Designing a minibinder against a Penicillium RNase III domain-containing protein

The binder covers a largely helical surface of the target, an RNase III domain-containing protein from Penicillium, where aliphatic and aromatic side chains lie among charged ones. All structures and binding effects described here come from computation, and none has been measured.

Target sequence: MEELQDRLGYHFNSTPLLEEALHPAGTRPLQGNKRLALVGDSVLSTSLLDEWYDTEDGDHILRKNACNKHLSCKGEACELDDFITGQPAQKGEITNGTRATTVEAILGAVWIDSGKNIHAVDRVKANLGIDR

Starting binder, 94 residues with three helices: SKPKKKKIIKELNKLFQQLRRMLDDIKDRMGGGEFKRRRDIFDRIRDILRFAERLLRIFDENEDDFDEDDYEFFDLKEALEAIIIVLKQKLKKS

Folding the sequences together gives this model.
């Protein structure tokens, strides 16, 4: 947990919030990280609007950055799979969708835990490499 | 009642998805080079914010029909409030 927070560049005031973000839906509790992922997706999508405008090279990257494959790739690079909790994968690996949702949930957790501080979210985005 | 709540949530989710499509559309148009000036982008952001604030008023008007166990309603409202806060911050840069 401390190692993950160091990689994110954010240390949670409420550690249970990070634990919630790392628990995919479909197990106990059934909702899992759905709320945090919805909040995180909303903040991420809106925060990226002016980064397109401000960078010449961001055009193609921003179109790709919001997709599940890109977010899953960034989560994989941060080794999130080791921290994702819930049912063991019965016969398979953690999916791109689950990994992407976990990244969004972490961003939502940062938003809530920081008291809606967009600069904290922007730092985590940068450390995950989502901006590029 | 249960059927009334379901109908209201379905309509609110539909409007929320419309808001999300407006955010996606501005990114697509930026990628297509359709905005020549920073001002034009902020005008569009203002339009999106007005829609989002209208939607928030609809959430507020219906809130008495829902309790804390109706997590879909409140989760959508929380996401909408986050969008509004971030949009307002973007407009401060204008």
């Amino acid at each position: 947990m401390e190692e993950l927070q160091d990689r994110l560049g954010y240390h949670f005031n409420s550690t249970p919030l990070l634990e919630e973000a790392l628990h995919p839906a479909g197990t106990r509790p059934l909702q899992g990280n759905k709320r945090l992922a919805l909040v995180g997706d909303s903040v991420l999508s809106t925060s990226l609007l002016d980064e397109w405008y401000d960078t010449e090279d961001g055009d193609h990257i921003l179109r790709k950055n919001a997709c599940n494959k890109h977010l899953s790739c960034k989560g994989e690079a941060c080794e999130l799979d080791d921290f994702i909790t819930g049912q063991p994968a019965q016969k398979g690996e953690i999916t791109n969708g689950t990994r992407a949702t976990t990244v969004e949930a972490i961003l939502g957790a940062v938003w809530i835990d920081s008291g809606k501080n967009i600069h904290a979210v922007d730092r985590v985005k940068a450390n995950l490499g989502i901006d590029r | 009642s249960k059927p009334k709540k379901k109908k209201i949530i379905k309509e609110l989710n539909k409007l929320f998805q419309q808001l999300r499509r407006m955010l996606d559309d501005i990114k697509d148009r930026m990628g297509g080079g359709e905005f020549k000036r920073r001002r034009d982008i902020f005008d569009r952001i203002r339009d999106i914010l007005r829609f989002a604030e209208r939607l928030l008023r609809i959430f507020d008007e219906n809130e008495d029909d829902f309790d804390e166990d109706d997590y879909e309603f409140f989760d959508l409202k929380e996401a909408l409030e986050a969008i509004i806060i971030v949009l307002k911050q973007k407009l401060k840069k204008s």

Each step edits the working design, meaning the best one so far, and is compared with it.

1. What happens when Asp75, in the binder's third helix, changes to Gln? The edit is predicted to diminish binding. Both side chains rest against target Arg35, but the neutral amide cannot complement its positive charge, which may explain the loss. Binder Lys27 also loses contact with target Trp52. Asp75 stays.

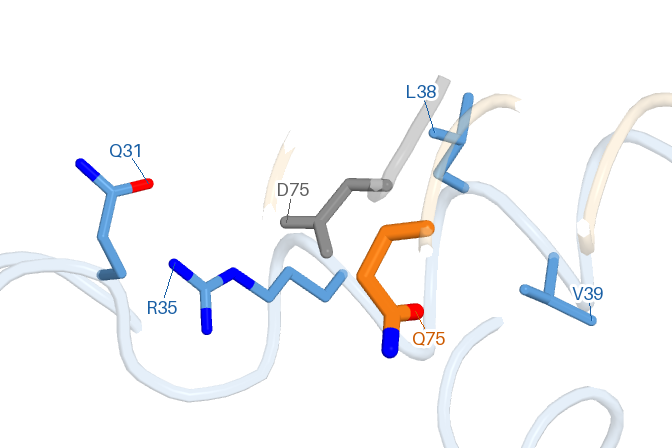
Asp75 to Gln near target Gln31, Arg35, Leu38 and Val39, with the old side chain gray, the new one orange and target residues blue. Throughout, dashed lines are the polar contacts of just the one model drawn; only those that persist from model to model count as bonds in the text.

2. How does the binder fare with Arg38 to Ile in its second helix and Leu87 to Gly in its third? Predicted binding is much weaker. Ile38 still meets target Tyr53 and reaches His60, but gives up arginine's salt bridge to target Asp54. Gly87 hardly reaches target Thr46, which leucine lay against, and glycine tends to destabilize helices. Either edit could be responsible, and neither is kept.

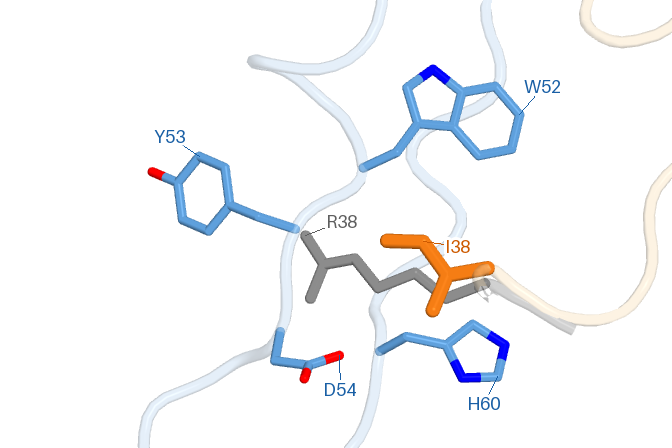
Arg38 to Ile near target Trp52, Tyr53, Asp54 and His60, with the old binder laid onto the new pose.

3. What follows from Lys90 to Gln in the binder's third helix? The predicted effect is positive. Lysine formed a salt bridge with target Asp50 and a hydrogen bond to the backbone of Ser47. Glutamine instead leans on target Leu49 and hydrogen bonds to its backbone, while binder Ile26 and Lys27 gain contact with target Leu48. A shorter, neutral side chain may settle better beside these leucines. Gln90 joins the working design.

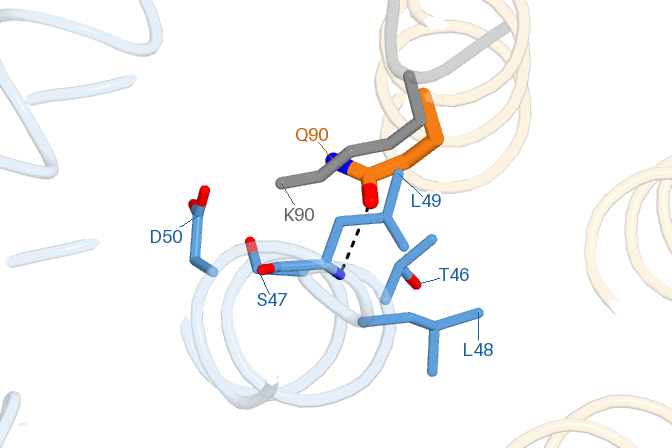
Lys90 to Gln beside target Thr46, Ser47, Leu48, Leu49 and Asp50.

4. What do Ala82 to Gly and Lys93 to Arg, both in the third helix, do together? They are predicted to diminish binding sharply. Without alanine's methyl group, binder position 82 only grazes target Trp111. Arg93 preserves the salt bridge to target Asp50 but loses lysine's contact with Leu49, and binder Gln90 loses its hydrogen bond there. Looser packing is a plausible cause, though the edits cannot be judged separately. Both are dropped.

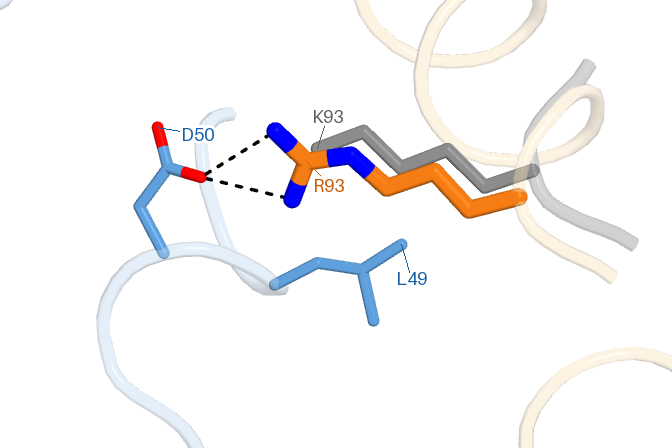
Lys93 to Arg beside target Leu49 and Asp50.

5. How does the third helix respond to Glu78 to Tyr and Ile85 to Trp? The predicted effect is strongly negative. Tyr78 touches target Val39, Trp111 and Ile112, but cannot make glutamate's salt bridge to Arg35. Trp85 meets target Trp111 and Lys116, just as isoleucine did. The added aromatic surface may not repay the lost charge pair, or it may crowd the site. The pair is discarded.

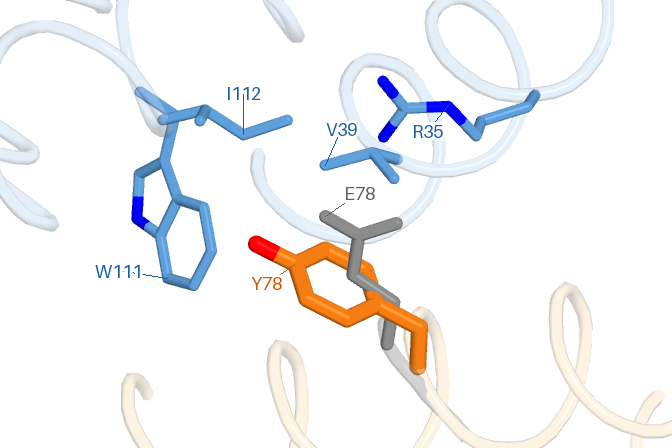
Glu78 to Tyr among target Arg35, Val39, Trp111 and Ile112.

6. What comes of Val86 to Leu and Leu87 to Phe, neighbors in the third helix? This step is predicted to boost binding. Leu86 keeps valine's contacts with target Val43 and Trp111 and trades Thr46 for Ser42, while Phe87 lies against target Thr46 as leucine did. The binder shifts, bringing its Asn13 to target Gln31 and its Leu19 and Arg20 to target Leu38. The larger hydrophobic side chains may seat it better, although neither can be credited alone. Both enter the working design.

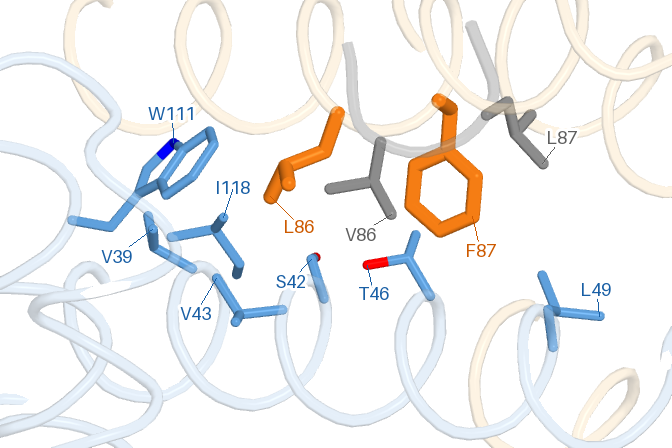
Val86 to Leu and Leu87 to Phe near target Val39, Ser42, Val43, Thr46, Leu49, Trp111 and Ile118.

7. What is the effect of Ile83 to Met with Leu86 to Met on that same helix? Predicted binding becomes far weaker. Met83 retains target Leu38 and Ser42 but loses Val39, while Met86 has the same partners as leucine. Branched side chains may fit this patch more snugly than flexible methionines, though the share of each edit is unknown. Ile83 and Leu86 remain.

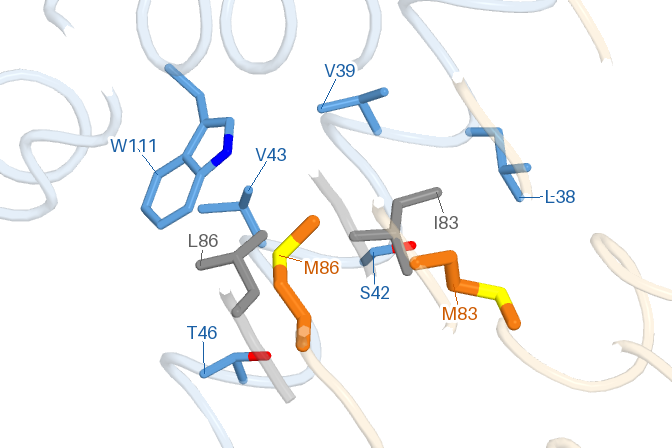
Leu86 to Met and Ile83 to Met near target Leu38, Val39, Ser42, Val43, Thr46 and Trp111.

8. What does Ile41 to Met do in the binder's second helix? It is predicted to diminish binding greatly. Isoleucine sits against target Trp52 and Tyr53, whereas methionine touches Trp52 and Leu49. Since both side chains are hydrophobic, the difference probably lies in shape, with compact isoleucine better suited to the aromatic pair. The edit is rejected.

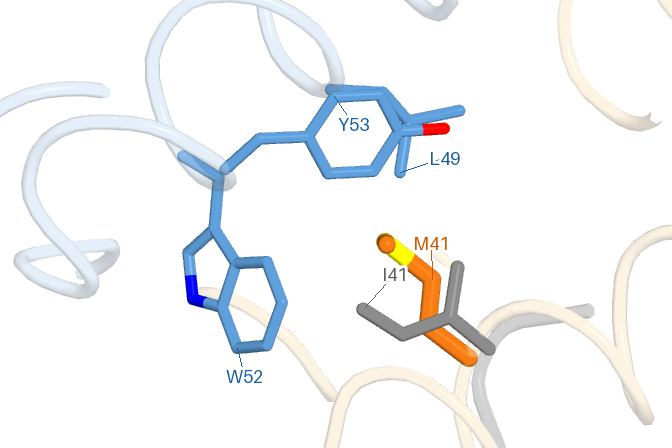
Ile41 to Met beside target Leu49, Trp52 and Tyr53.

9. How does Ile41 to Leu fare alongside Glu72 to Arg in the third helix? Predicted binding is again much weaker. Leu41 exchanges target Tyr53 for Leu49, as methionine did. Arg72 makes fuller contact with target Gln31 than glutamate, but binder Asn13 loses that partner. The result fits a preference for isoleucine at position 41, although the charge reversal could also contribute. Neither edit carries forward.

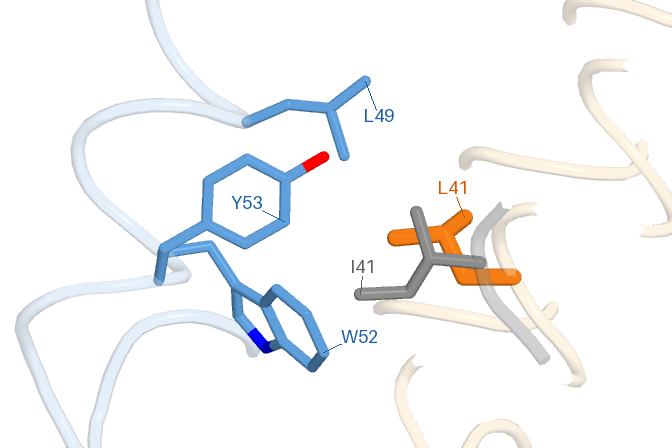
Ile41 to Leu beside target Leu49, Trp52 and Tyr53.

10. What happens with Tyr71 to Phe, which removes a hydroxyl group from the third helix? The predicted effect is large and negative. Tyr71 has no persistent target partner in the working design, and Phe71 has none either, so local contacts do not explain the result. Farther away, binder Leu23 loses touch with target Asp41 and Ser42, suggesting an indirect effect. Tyr71 is retained.

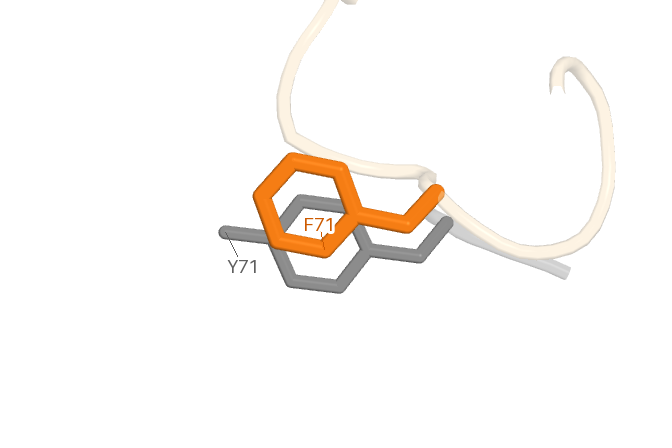
Tyr71 to Phe, with no target residue close enough to be drawn.

11. What results from Gly31 to Arg in the binder's first helix? Predicted binding is essentially unchanged. Glycine only brushes target Gly58, Ile61 and Leu62, while arginine rests on Leu62. Contacts elsewhere are both gained and lost. This spot seems to have room for a long side chain without rewarding it, and the working design keeps Gly31.

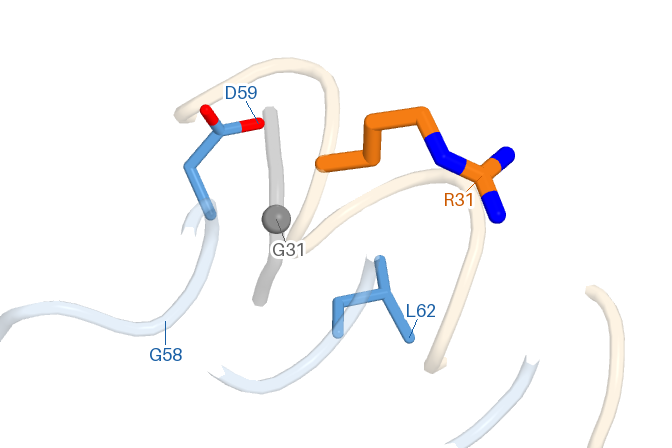
Gly31 to Arg near target Gly58, Asp59 and Leu62.

12. What if Ile41 to Leu is paired with Glu78 to Pro? The combination is predicted to diminish binding severely. This time Leu41 keeps both target Trp52 and Tyr53 and adds Leu49. Pro78, however, loses the salt bridge to target Arg35 and the contact with Ile112. Proline also lacks the backbone hydrogen that a helix needs, making it a likely but unproven culprit. Both edits are set aside.

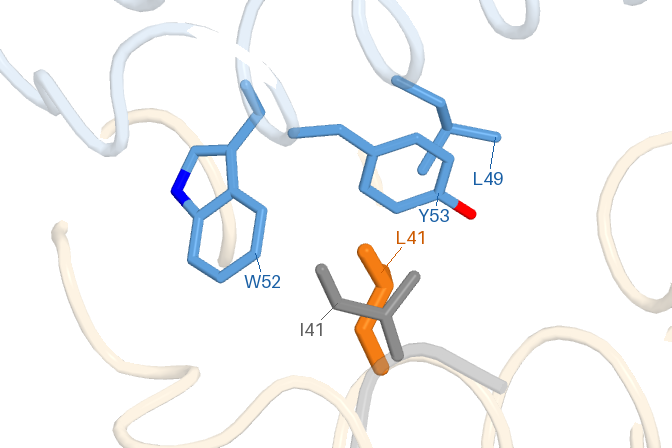
Ile41 to Leu, from the step that also has Glu78 to Pro, near target Leu49, Trp52 and Tyr53.

13. What does Glu78 to Met do by itself? Predicted binding is far weaker. Methionine suits a helix and keeps the contact with target Ile112, yet the salt bridge to Arg35 disappears. Tyrosine, proline and methionine all forfeit this bridge, and this lone edit gives the clearest evidence that the negative charge matters. Glu78 stays.

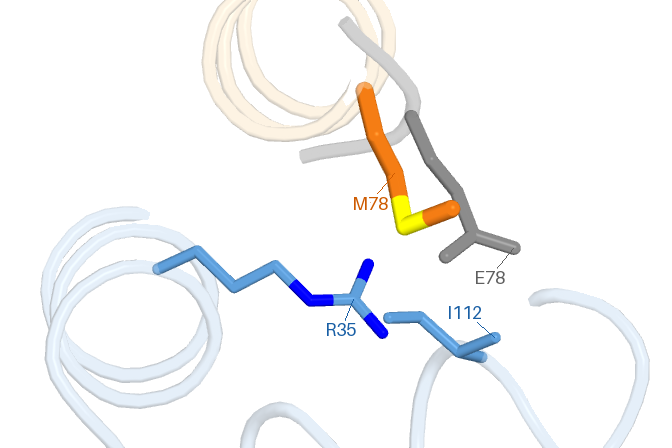
Glu78 to Met beside target Arg35 and Ile112.

14. How do Lys27 to Arg in the first helix and Ala79 to Leu in the third affect the design? Their predicted effect is strongly negative. Arg27 keeps the salt bridge to target Asp41, adds one to Glu104 and hydrogen bonds to the backbone of Ala66, but leaves Leu48. Leu79 extends beyond target Arg35 to Val39 and Ile112. Meanwhile, binder Ile26 loses target Leu49, and binder Phe35 loses target Trp52. The added bulk may unsettle existing packing despite the new contacts. Neither edit is adopted.

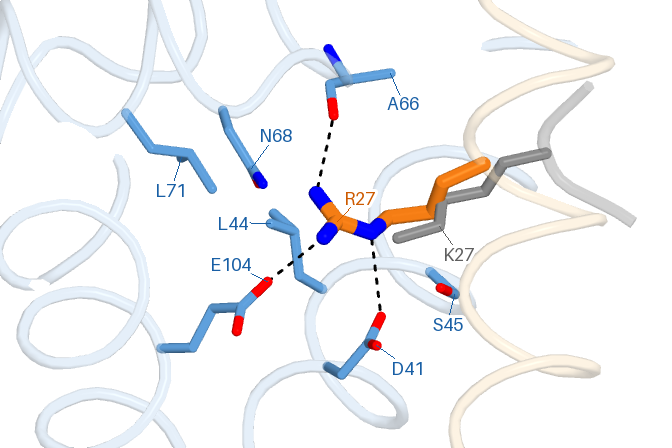
Lys27 to Arg among target Asp41, Leu44, Ser45, Ala66, Asn68, Leu71 and Glu104.

15. What happens when the binder takes Asp75 to Glu? The predicted effect is neutral. Like aspartate, glutamate contacts target Arg35, hydrogen bonds to it through the backbone and sits near the like charge of target Glu20. Extra length appears tolerable when the charge is preserved. With no clear gain, Asp75 remains.

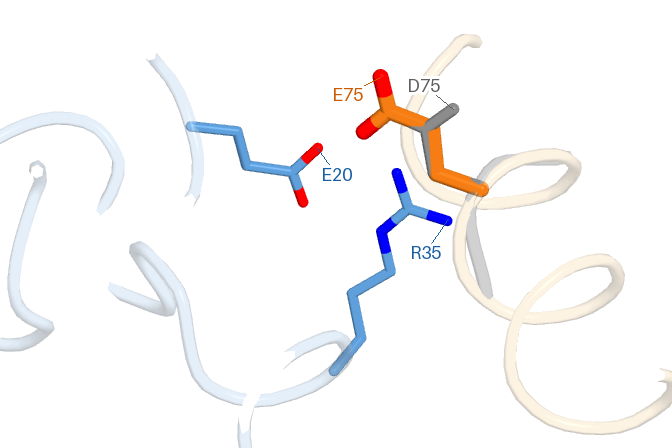
Asp75 to Glu near target Glu20 and Arg35.

16. And what of Asp75 to Tyr? Predicted binding is much weaker. Tyrosine removes the like-charge pairing with target Glu20 and still touches Arg35, but the backbone hydrogen bond is lost. The binder moves, taking its Leu19 and Arg20 off target Leu38. Together with the glutamine and glutamate results, this suggests that an acid beside Arg35 is worth some repulsion from Glu20. The edit is not kept.

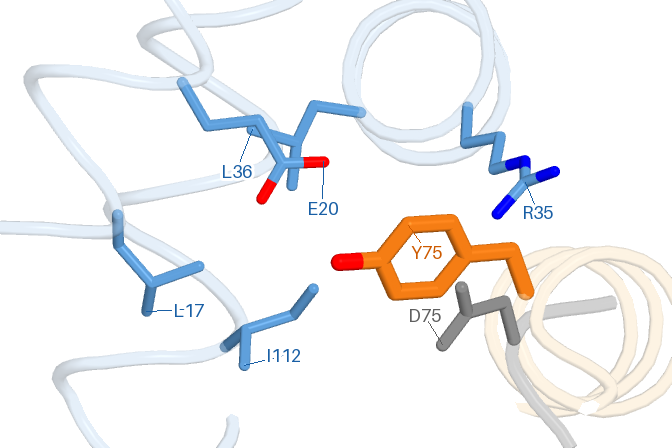
Asp75 to Tyr near target Leu17, Glu20, Arg35, Leu36 and Ile112, with the old binder laid onto the new pose.

The best design overall comes from step 6 and carries Val86 to Leu, Leu87 to Phe and Lys90 to Gln. Its predicted binding is stronger than that of the start, and its interface is modelled with confidence.

Final sequence: SKPKKKKIIKELNKLFQQLRRMLDDIKDRMGGGEFKRRRDIFDRIRDILRFAERLLRIFDENEDDFDEDDYEFFDLKEALEAIIILFKQQLKKS

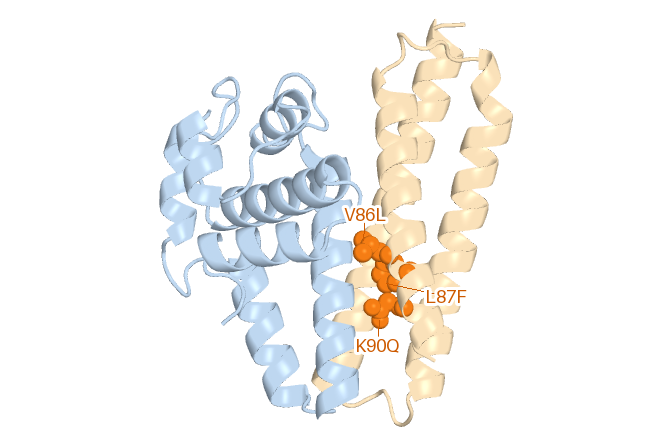
The final complex, with the target pale blue, the binder pale orange and side chains that differ from the start as orange spheres.

The predictions favor a hydrophobic center on the binder's third helix: Ile83 against target Leu38, Val39 and Ser42, Leu86 against target Val43 and Trp111, and Phe87 against target Thr46. At one end they favor acidic side chains at binder positions 75 and 78, facing target Arg35. At the other they favor neutral, polar Gln90, which now hydrogen bonds to target Asp50 and Tyr53, and Ile41 against target Trp52 and Tyr53. Binder Arg20 and Lys27 supply positive charge to target Asp41, and binder Lys93 to target Asp50, although none is tested alone.

The predictions argue against removing the charge at binder position 75 or 78, putting methionine at 41, or replacing Tyr71 with phenylalanine. On the less certain evidence of paired edits, they also discourage glycine or proline in the third helix, methionines at 83 and 86, leucine at 41, and added bulk at 27, 79 and 85.